# Designing a nanobody against a Salmonella DUF2635 protein

The target is a DUF2635 domain-containing protein from Salmonella enterica.

Target sequence: MKTFFIKPAPGRMVRDPDTLEFLQPDGEEKPFTPYWCRRLDDGDVIEFDPNEAQPAVTAGKAKAAVVTAADVEKSA

Starting nanobody, numbered sequentially along the chain: QVQLVESGGGLVQAGGSLRLSCAASGSPFTLNFAGWYRQAPGKQREVVATSTLLGLTMYADSVKGRFTISRDNDKNTVDLQMNNLKPEDTADYYCRAVVIPPRGNILPYWGQGTQVTVSS

All structures and binding outcomes here are computer predictions rather than measurements.

## Candidate 1

The binder's substitutions are Thr30 to Arg, Met58 to Pro and Arg96 to Tyr. Thr30 has no steady contact, Met58 in CDR2 lies against target Phe32, Thr33, Pro34 and Cys37, and Arg96 in CDR3 forms a salt bridge with target Asp41 and hydrogen bonds to its backbone.

Once these are in the sequence, predicted affinity is far lower, so the starting design remains the reference, our best so far. No reliable binding arrangement emerges. Losing the charge pair or straining the backbone with proline could each be responsible.

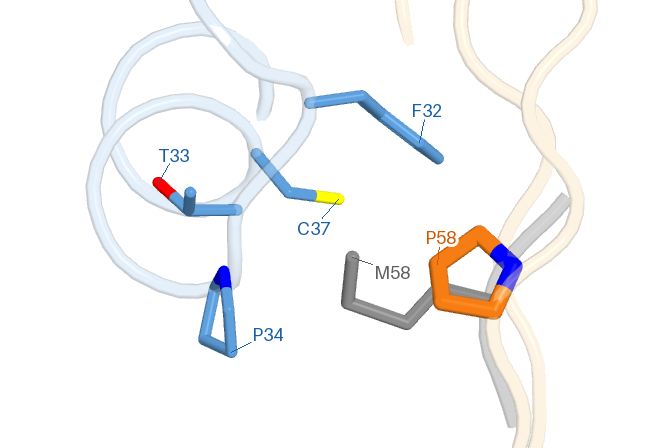
Met58 to Pro, overlaid on the earlier pose, with the old side chain gray, the new one orange, and target Phe32, Thr33, Pro34 and Cys37 blue. Only one of the repeated predictions is pictured each time, with dashes for its possible hydrogen bonds; the description keeps to bonds found in a majority of the models.

## Candidate 2

The binder is changed by Thr30 to Leu, Leu53 to Phe and Leu56 to Ile. Thr30 lacks a partner, Leu53 touches target Glu47 and bonds to it through its own backbone, and Leu56 meets target Lys2, Phe4 and Phe32.

What follows is weaker predicted binding, and the reference stands. Phe53 keeps the Glu47 contacts, but Ile56 loses Lys2. The binder shifts, gaining CDR3 contacts while its Thr50 and Thr52 leave target Cys37 and Leu40, apparently a poor trade.

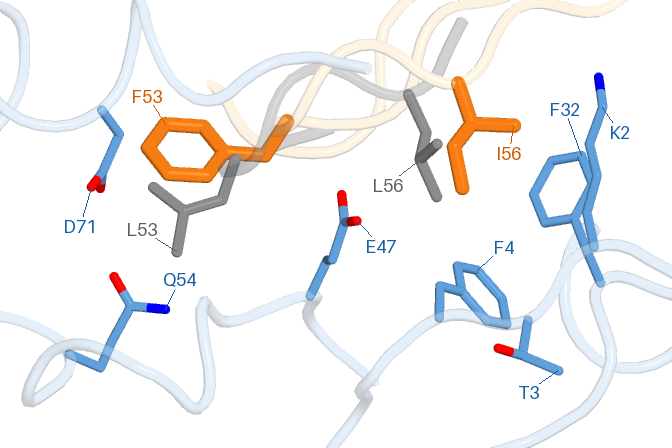
Leu56 to Ile and Leu53 to Phe, with target Lys2, Phe4, Phe32 and Glu47.

## Candidate 3

CDR1 receives Asn32 to Leu and Ala34 to Val. Asn32 hydrogen bonds to the backbone of target Val45 and Glu47 and touches Ile46; Ala34 makes no steady contact.

The computed effect on binding is favorable, and this candidate becomes the reference. Neither new side chain steadily touches the target, so direct contacts do not explain the gain. The binder settles differently, bringing its Phe33 against target Cys37, which suggests an indirect effect.

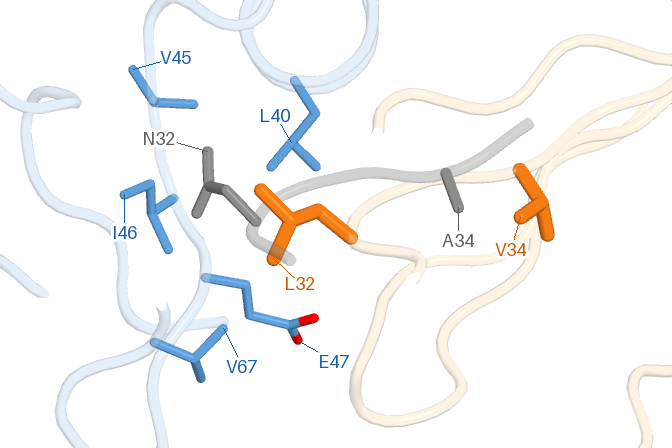
Asn32 to Leu and Ala34 to Val, with target Val45, Ile46 and Glu47.

## Candidate 4

Next come Leu32 to Gln and Val98 to Thr. Binder Leu32 has no steady partner, while Val98 in CDR3 rests against target Asp41.

In this form the binder is predicted to bind far more loosely, and the reference is kept. Gln32 finds no partner, and Thr98 only grazes Asp41 in a shifted pose. Threonine resembles valine in shape, so its polar hydroxyl may be unwelcome here, although Gln32 could share the blame.

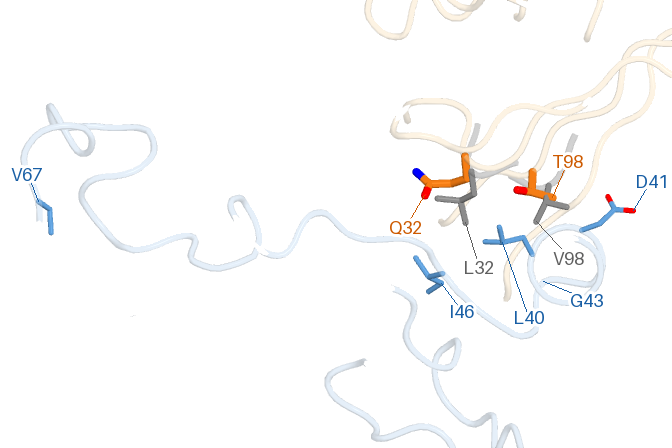
Val98 to Thr and Leu32 to Gln, with target Leu40, Asp41, Gly43 and Ile46.

## Candidate 5

This candidate combines Thr30 to Met, Met58 to Ser and Ile100 to Tyr. Of these binder residues, only Met58 now has steady contacts, with target Phe32, Thr33, Pro34 and Cys37.

With these substitutions, the binder is expected to grip far worse, and the reference holds. The complex cannot be modelled with confidence. Small, polar serine may cover this largely nonpolar patch too poorly, but its effect is not isolated.

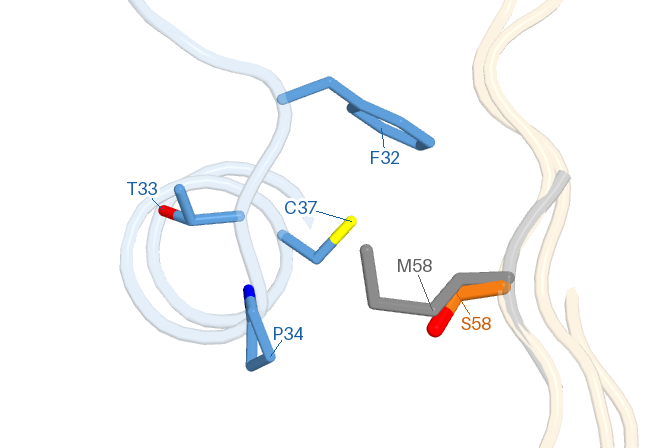
Met58 to Ser, overlaid on the earlier pose, with target Phe32, Thr33, Pro34 and Cys37.

## Candidate 6

The substitutions are Phe33 to Asp, Leu56 to Gly and Thr57 to Phe. Binder Phe33 sits on the target's helical Cys37, Leu40 and Asp41. Leu56 contacts target Phe4 and Phe32, and Thr57 brushes the latter.

Once they are in place, computed affinity is far lower, and all are discarded. No dependable pose is found. Plausibly, aspartate repels Asp41 where a ring used to fit, while glycine leaves the target's aromatic patch uncovered.

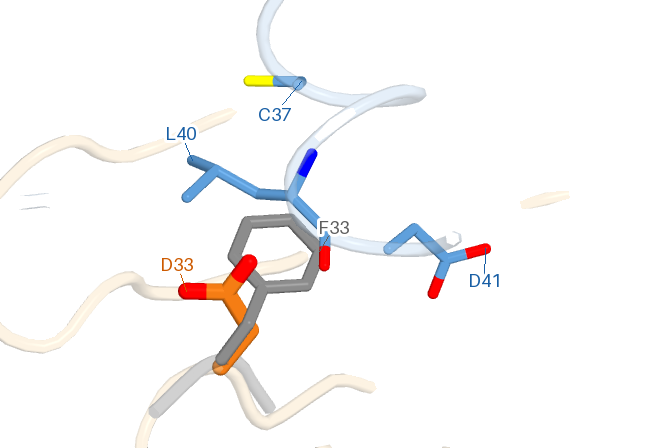
Phe33 to Asp, overlaid on the earlier pose, with target Cys37, Leu40 and Asp41.

## Candidate 7

CDR2 is changed by Thr57 to Asn and Met58 to Lys. Thr57 only skims target Phe32, whereas Met58 spans target Phe32, Thr33, Pro34 and Cys37.

Severe impairment of predicted binding follows, leaving the reference in place. The binder's placement is too uncertain to assign contacts. Lysine is about as long as methionine, but its charge is probably costly to bury here.

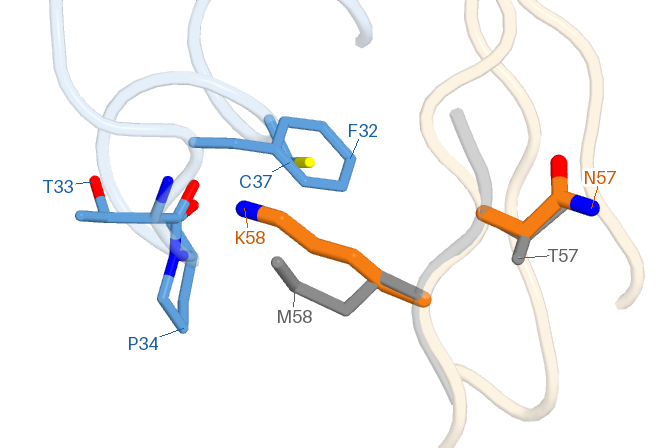
Met58 to Lys and Thr57 to Asn, overlaid on the earlier pose, with target Phe32, Pro34 and Cys37.

## Candidate 8

CDR1 takes Thr30 to Ile, Leu32 to Tyr and Val34 to Ala. None of the outgoing residues steadily contacts the target.

The modelled effect on binding is strongly detrimental, and the reference stays. No trustworthy pose remains, and the old contacts offer no explanation. These positions may help shape the loop that presents binder Phe33.

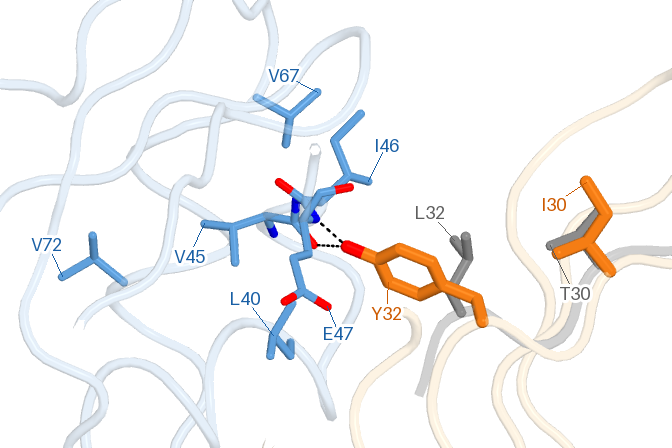
Leu32 to Tyr and Thr30 to Ile, with target Leu40, Val45, Ile46 and Glu47.

## Candidate 9

CDR3 takes Ile106 to Val and Pro108 to Lys. Ile106 leans on target Ile46, and Pro108 has no steady partner.

In this form the binder is predicted to bind more tightly, and it becomes the reference. The pose adjusts, with Val106 touching target Gly43 as well as Ile46. Lys108 lies against target Asp42 and hydrogen bonds to its backbone. A positive side chain likely suits this acidic stretch, though either substitution could supply the gain.

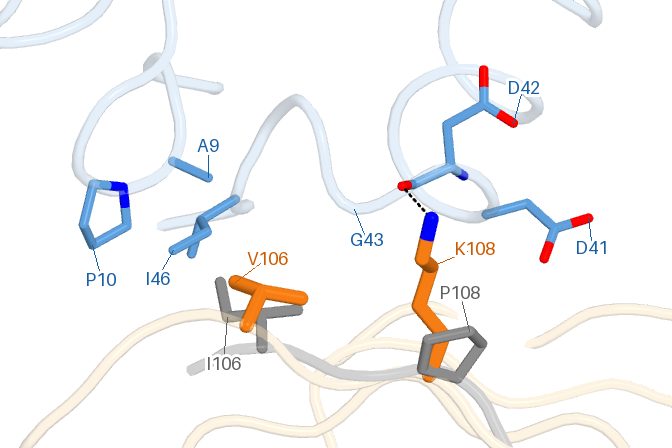
Ile106 to Val and Pro108 to Lys, with target Asp41, Asp42, Gly43 and Ile46.

## Candidate 10

Here the binder carries Thr30 to Ser, Val98 to Thr and Gly104 to Pro. Thr30 has no steady contact, Val98 meets target Asp41, and Gly104 grazes target Pro10.

With these substitutions, the predicted grip is worse, so the reference is retained. Thr98 still meets Asp41 and Pro104 reaches target Ser75, but binder Thr52 loses target Leu40. A second setback involving Thr98 suggests, without proving, a preference for nonpolar valine.

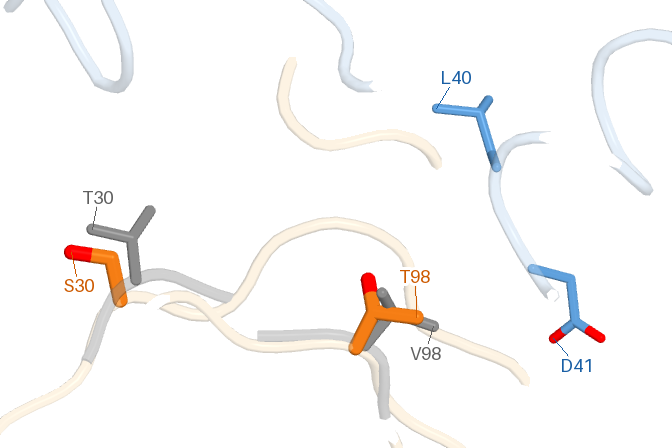
Val98 to Thr and Thr30 to Ser, with the old binder overlaid on the new pose beside target Leu40 and Asp41.

## Candidate 11

The substitutions are Phe33 to His and Thr52 to Gly. Binder Phe33 covers target Cys37, Leu40 and Asp41, while Thr52 touches target Phe32 and Leu40 and hydrogen bonds to Glu47.

Once both are present, expected affinity is far lower, and neither is kept. His33 misses Cys37, Gly52 scarcely reaches Glu47, and binder Leu54 loses its backbone hydrogen bond to that glutamate. Nonpolar packing and polar anchoring seem to weaken together.

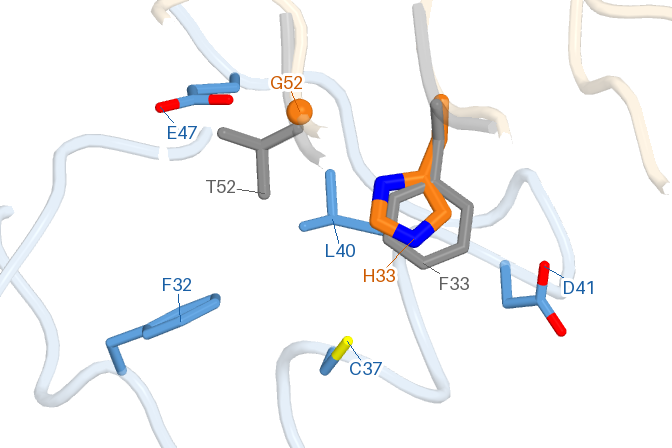
Phe33 to His and Thr52 to Gly, with target Phe32, Cys37, Leu40, Asp41 and Glu47.

## Candidate 12

The binder is changed by Leu56 to Ile and Gly104 to Tyr. Leu56 rests on target Phe4 and Phe32, and Gly104 lightly touches target Pro10.

What follows is a decline in computed binding, so the reference stands. Ile56 adds target Lys2 and Tyr104 finds target Thr68, but the pose moves and binder Met58 leaves target Thr33. Both candidates containing Ile56 shift and fare worse, hinting that leucine's shape fits better.

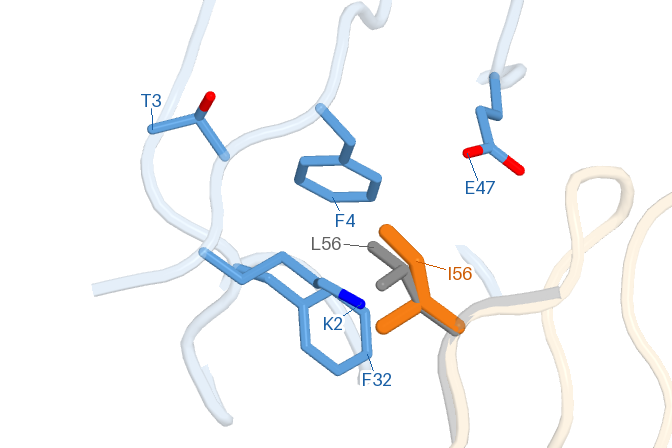
Leu56 to Ile, with the old binder overlaid on the new pose beside target Lys2, Phe4 and Phe32.

## Candidate 13

This candidate pairs Leu32 to Phe with Thr50 to Ile. In the current reference, binder Leu32 contacts target Ile46, and Thr50 just reaches target Cys37.

The effect on predicted binding is very unfavorable, and the pair is dropped. Ile50 now presses on Cys37, but binder Phe33 loses that contact, binder Phe32 has no steady partner, and Thr52 leaves target Leu40. The added bulk may push neighbors out of position.

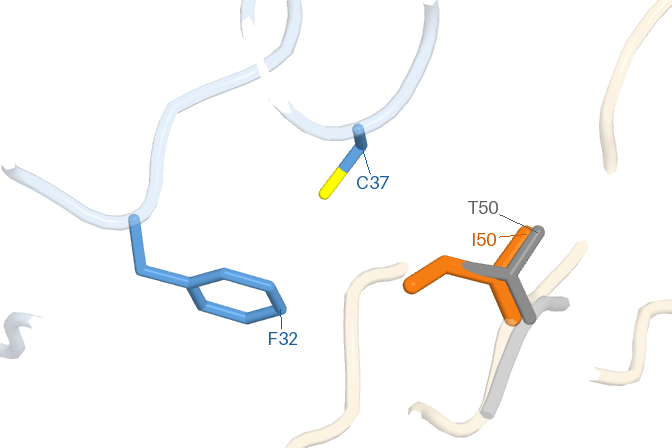
Thr50 to Ile, with target Phe32 and Cys37.

## Candidate 14

The binder receives Leu54 to Arg, Gly104 to Lys and Val106 to Thr. Leu54 touches target Glu47 and Asp49, its backbone bonding to Glu47. Gly104 skims target Pro10, and Val106 meets target Gly43 and Ile46.

In this form the binder is predicted to bind about as before, and the reference is unchanged. Arg54 preserves leucine's contacts, Thr106 adds a hydrogen bond to the Gly43 backbone, and binder Asn105 engages Pro10, while Thr52 loses target Leu40. Gains and losses may cancel.

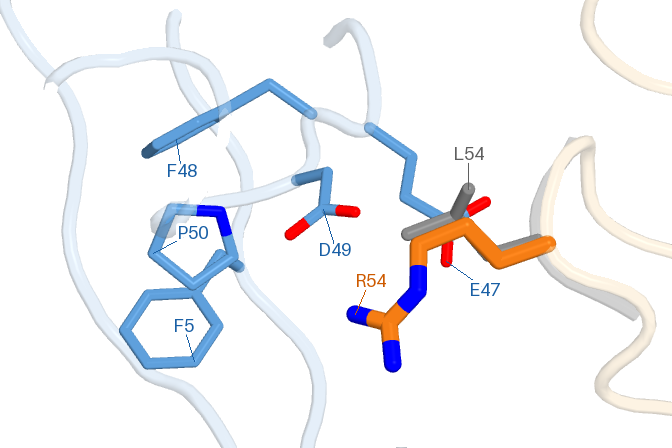
Leu54 to Arg, with the old binder overlaid on the new pose beside target Glu47, Phe48 and Asp49.

## Candidate 15

The substitutions are Leu53 to Met and Lys108 to Arg. The backbone of binder Leu53 bonds to target Glu47, while Lys108 touches target Asp42 and bonds to its backbone.

With this pair, the modelled grip is about the same, and the reference remains. Met53 keeps its bond, as a main-chain interaction would allow. Arg108 stays against Asp42 without the hydrogen bond, so charge and packing may suffice there.

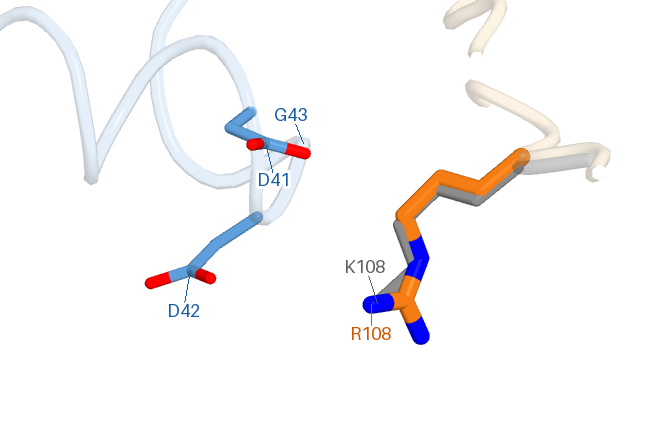
Lys108 to Arg, with target Asp41, Asp42 and Gly43.

## Candidate 16

The binder takes Met58 to Thr, Pro101 to Asp and Gly104 to Pro. Met58 covers target Phe32, Thr33, Pro34 and Cys37, Pro101 has no steady partner, and Gly104 grazes target Pro10.

Once these are in the sequence, predicted affinity is higher, making this the reference. In a shifted pose, Thr58 retains only Phe32, Asp101 makes no steady contact, and Pro104 settles against Pro10. Threonine's methyl group may preserve packing that serine cannot, without lysine's charge or proline's backbone constraint. Pro104 may stiffen CDR3, but it also appears in candidate 10, so the credit belongs to the combination.

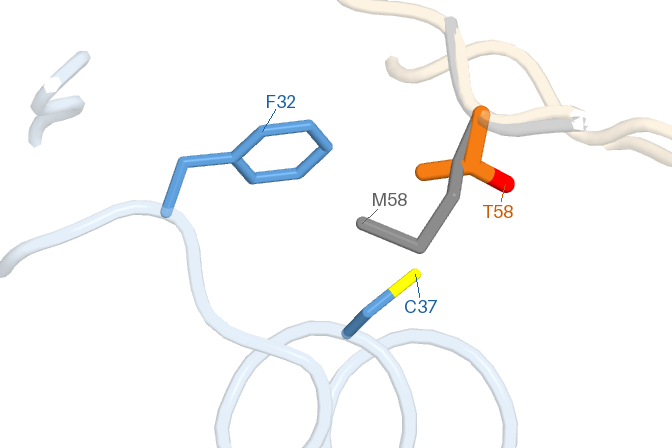
Met58 to Thr, with the old binder overlaid on the new pose beside target Phe32 and Cys37.

## What the target wants from a binder

Candidate 16 is the best overall, with far better predicted binding than the start. It carries forward Leu32, Val34, Thr58, Asp101, Pro104, Val106 and Lys108.

Final sequence: QVQLVESGGGLVQAGGSLRLSCAASGSPFTLLFVGWYRQAPGKQREVVATSTLLGLTTYADSVKGRFTISRDNDKNTVDLQMNNLKPEDTADYYCRAVVIDPRPNVLKYWGQGTQVTVSS

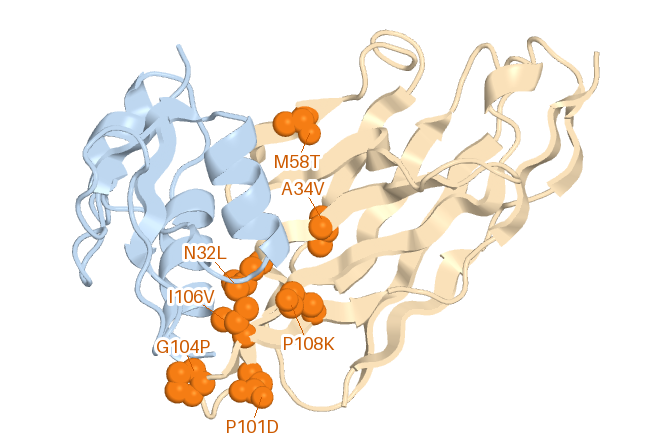
The final complex, with the target pale blue, the binder pale orange, and side chains that differ from the start as orange spheres.

No substitution is tested alone, so these preferences are inferences. Along the target's helix, the predictions favor a hydrophobic ring, binder Phe33, over target Cys37, Leu40 and Asp41. That aspartate also takes a hydrogen bond from framework Tyr37, a salt bridge from binder Arg96 and nonpolar contact from Val98. Lysine or arginine at binder position 108 suits neighboring target Asp42.

In CDR2, they favor holding target Glu47 with Thr52 and the backbone of positions 53 and 54, which tolerate methionine and arginine respectively. Binder Leu56 covers target Phe4 and Phe32, the latter shared with threonine or methionine at 58. Modest nonpolar side chains complete the interface: binder Leu32 on target Ile46, Pro104 on target Pro10, and Val106 on target Ala9 and Gly43.

The predictions disfavor combinations that replace binder Phe33 or Arg96, put glycine at 52 or 56, or place proline, serine or lysine at 58. They also argue against isoleucine at 50 or 56, threonine at 98, and glutamine or an aromatic ring at 32.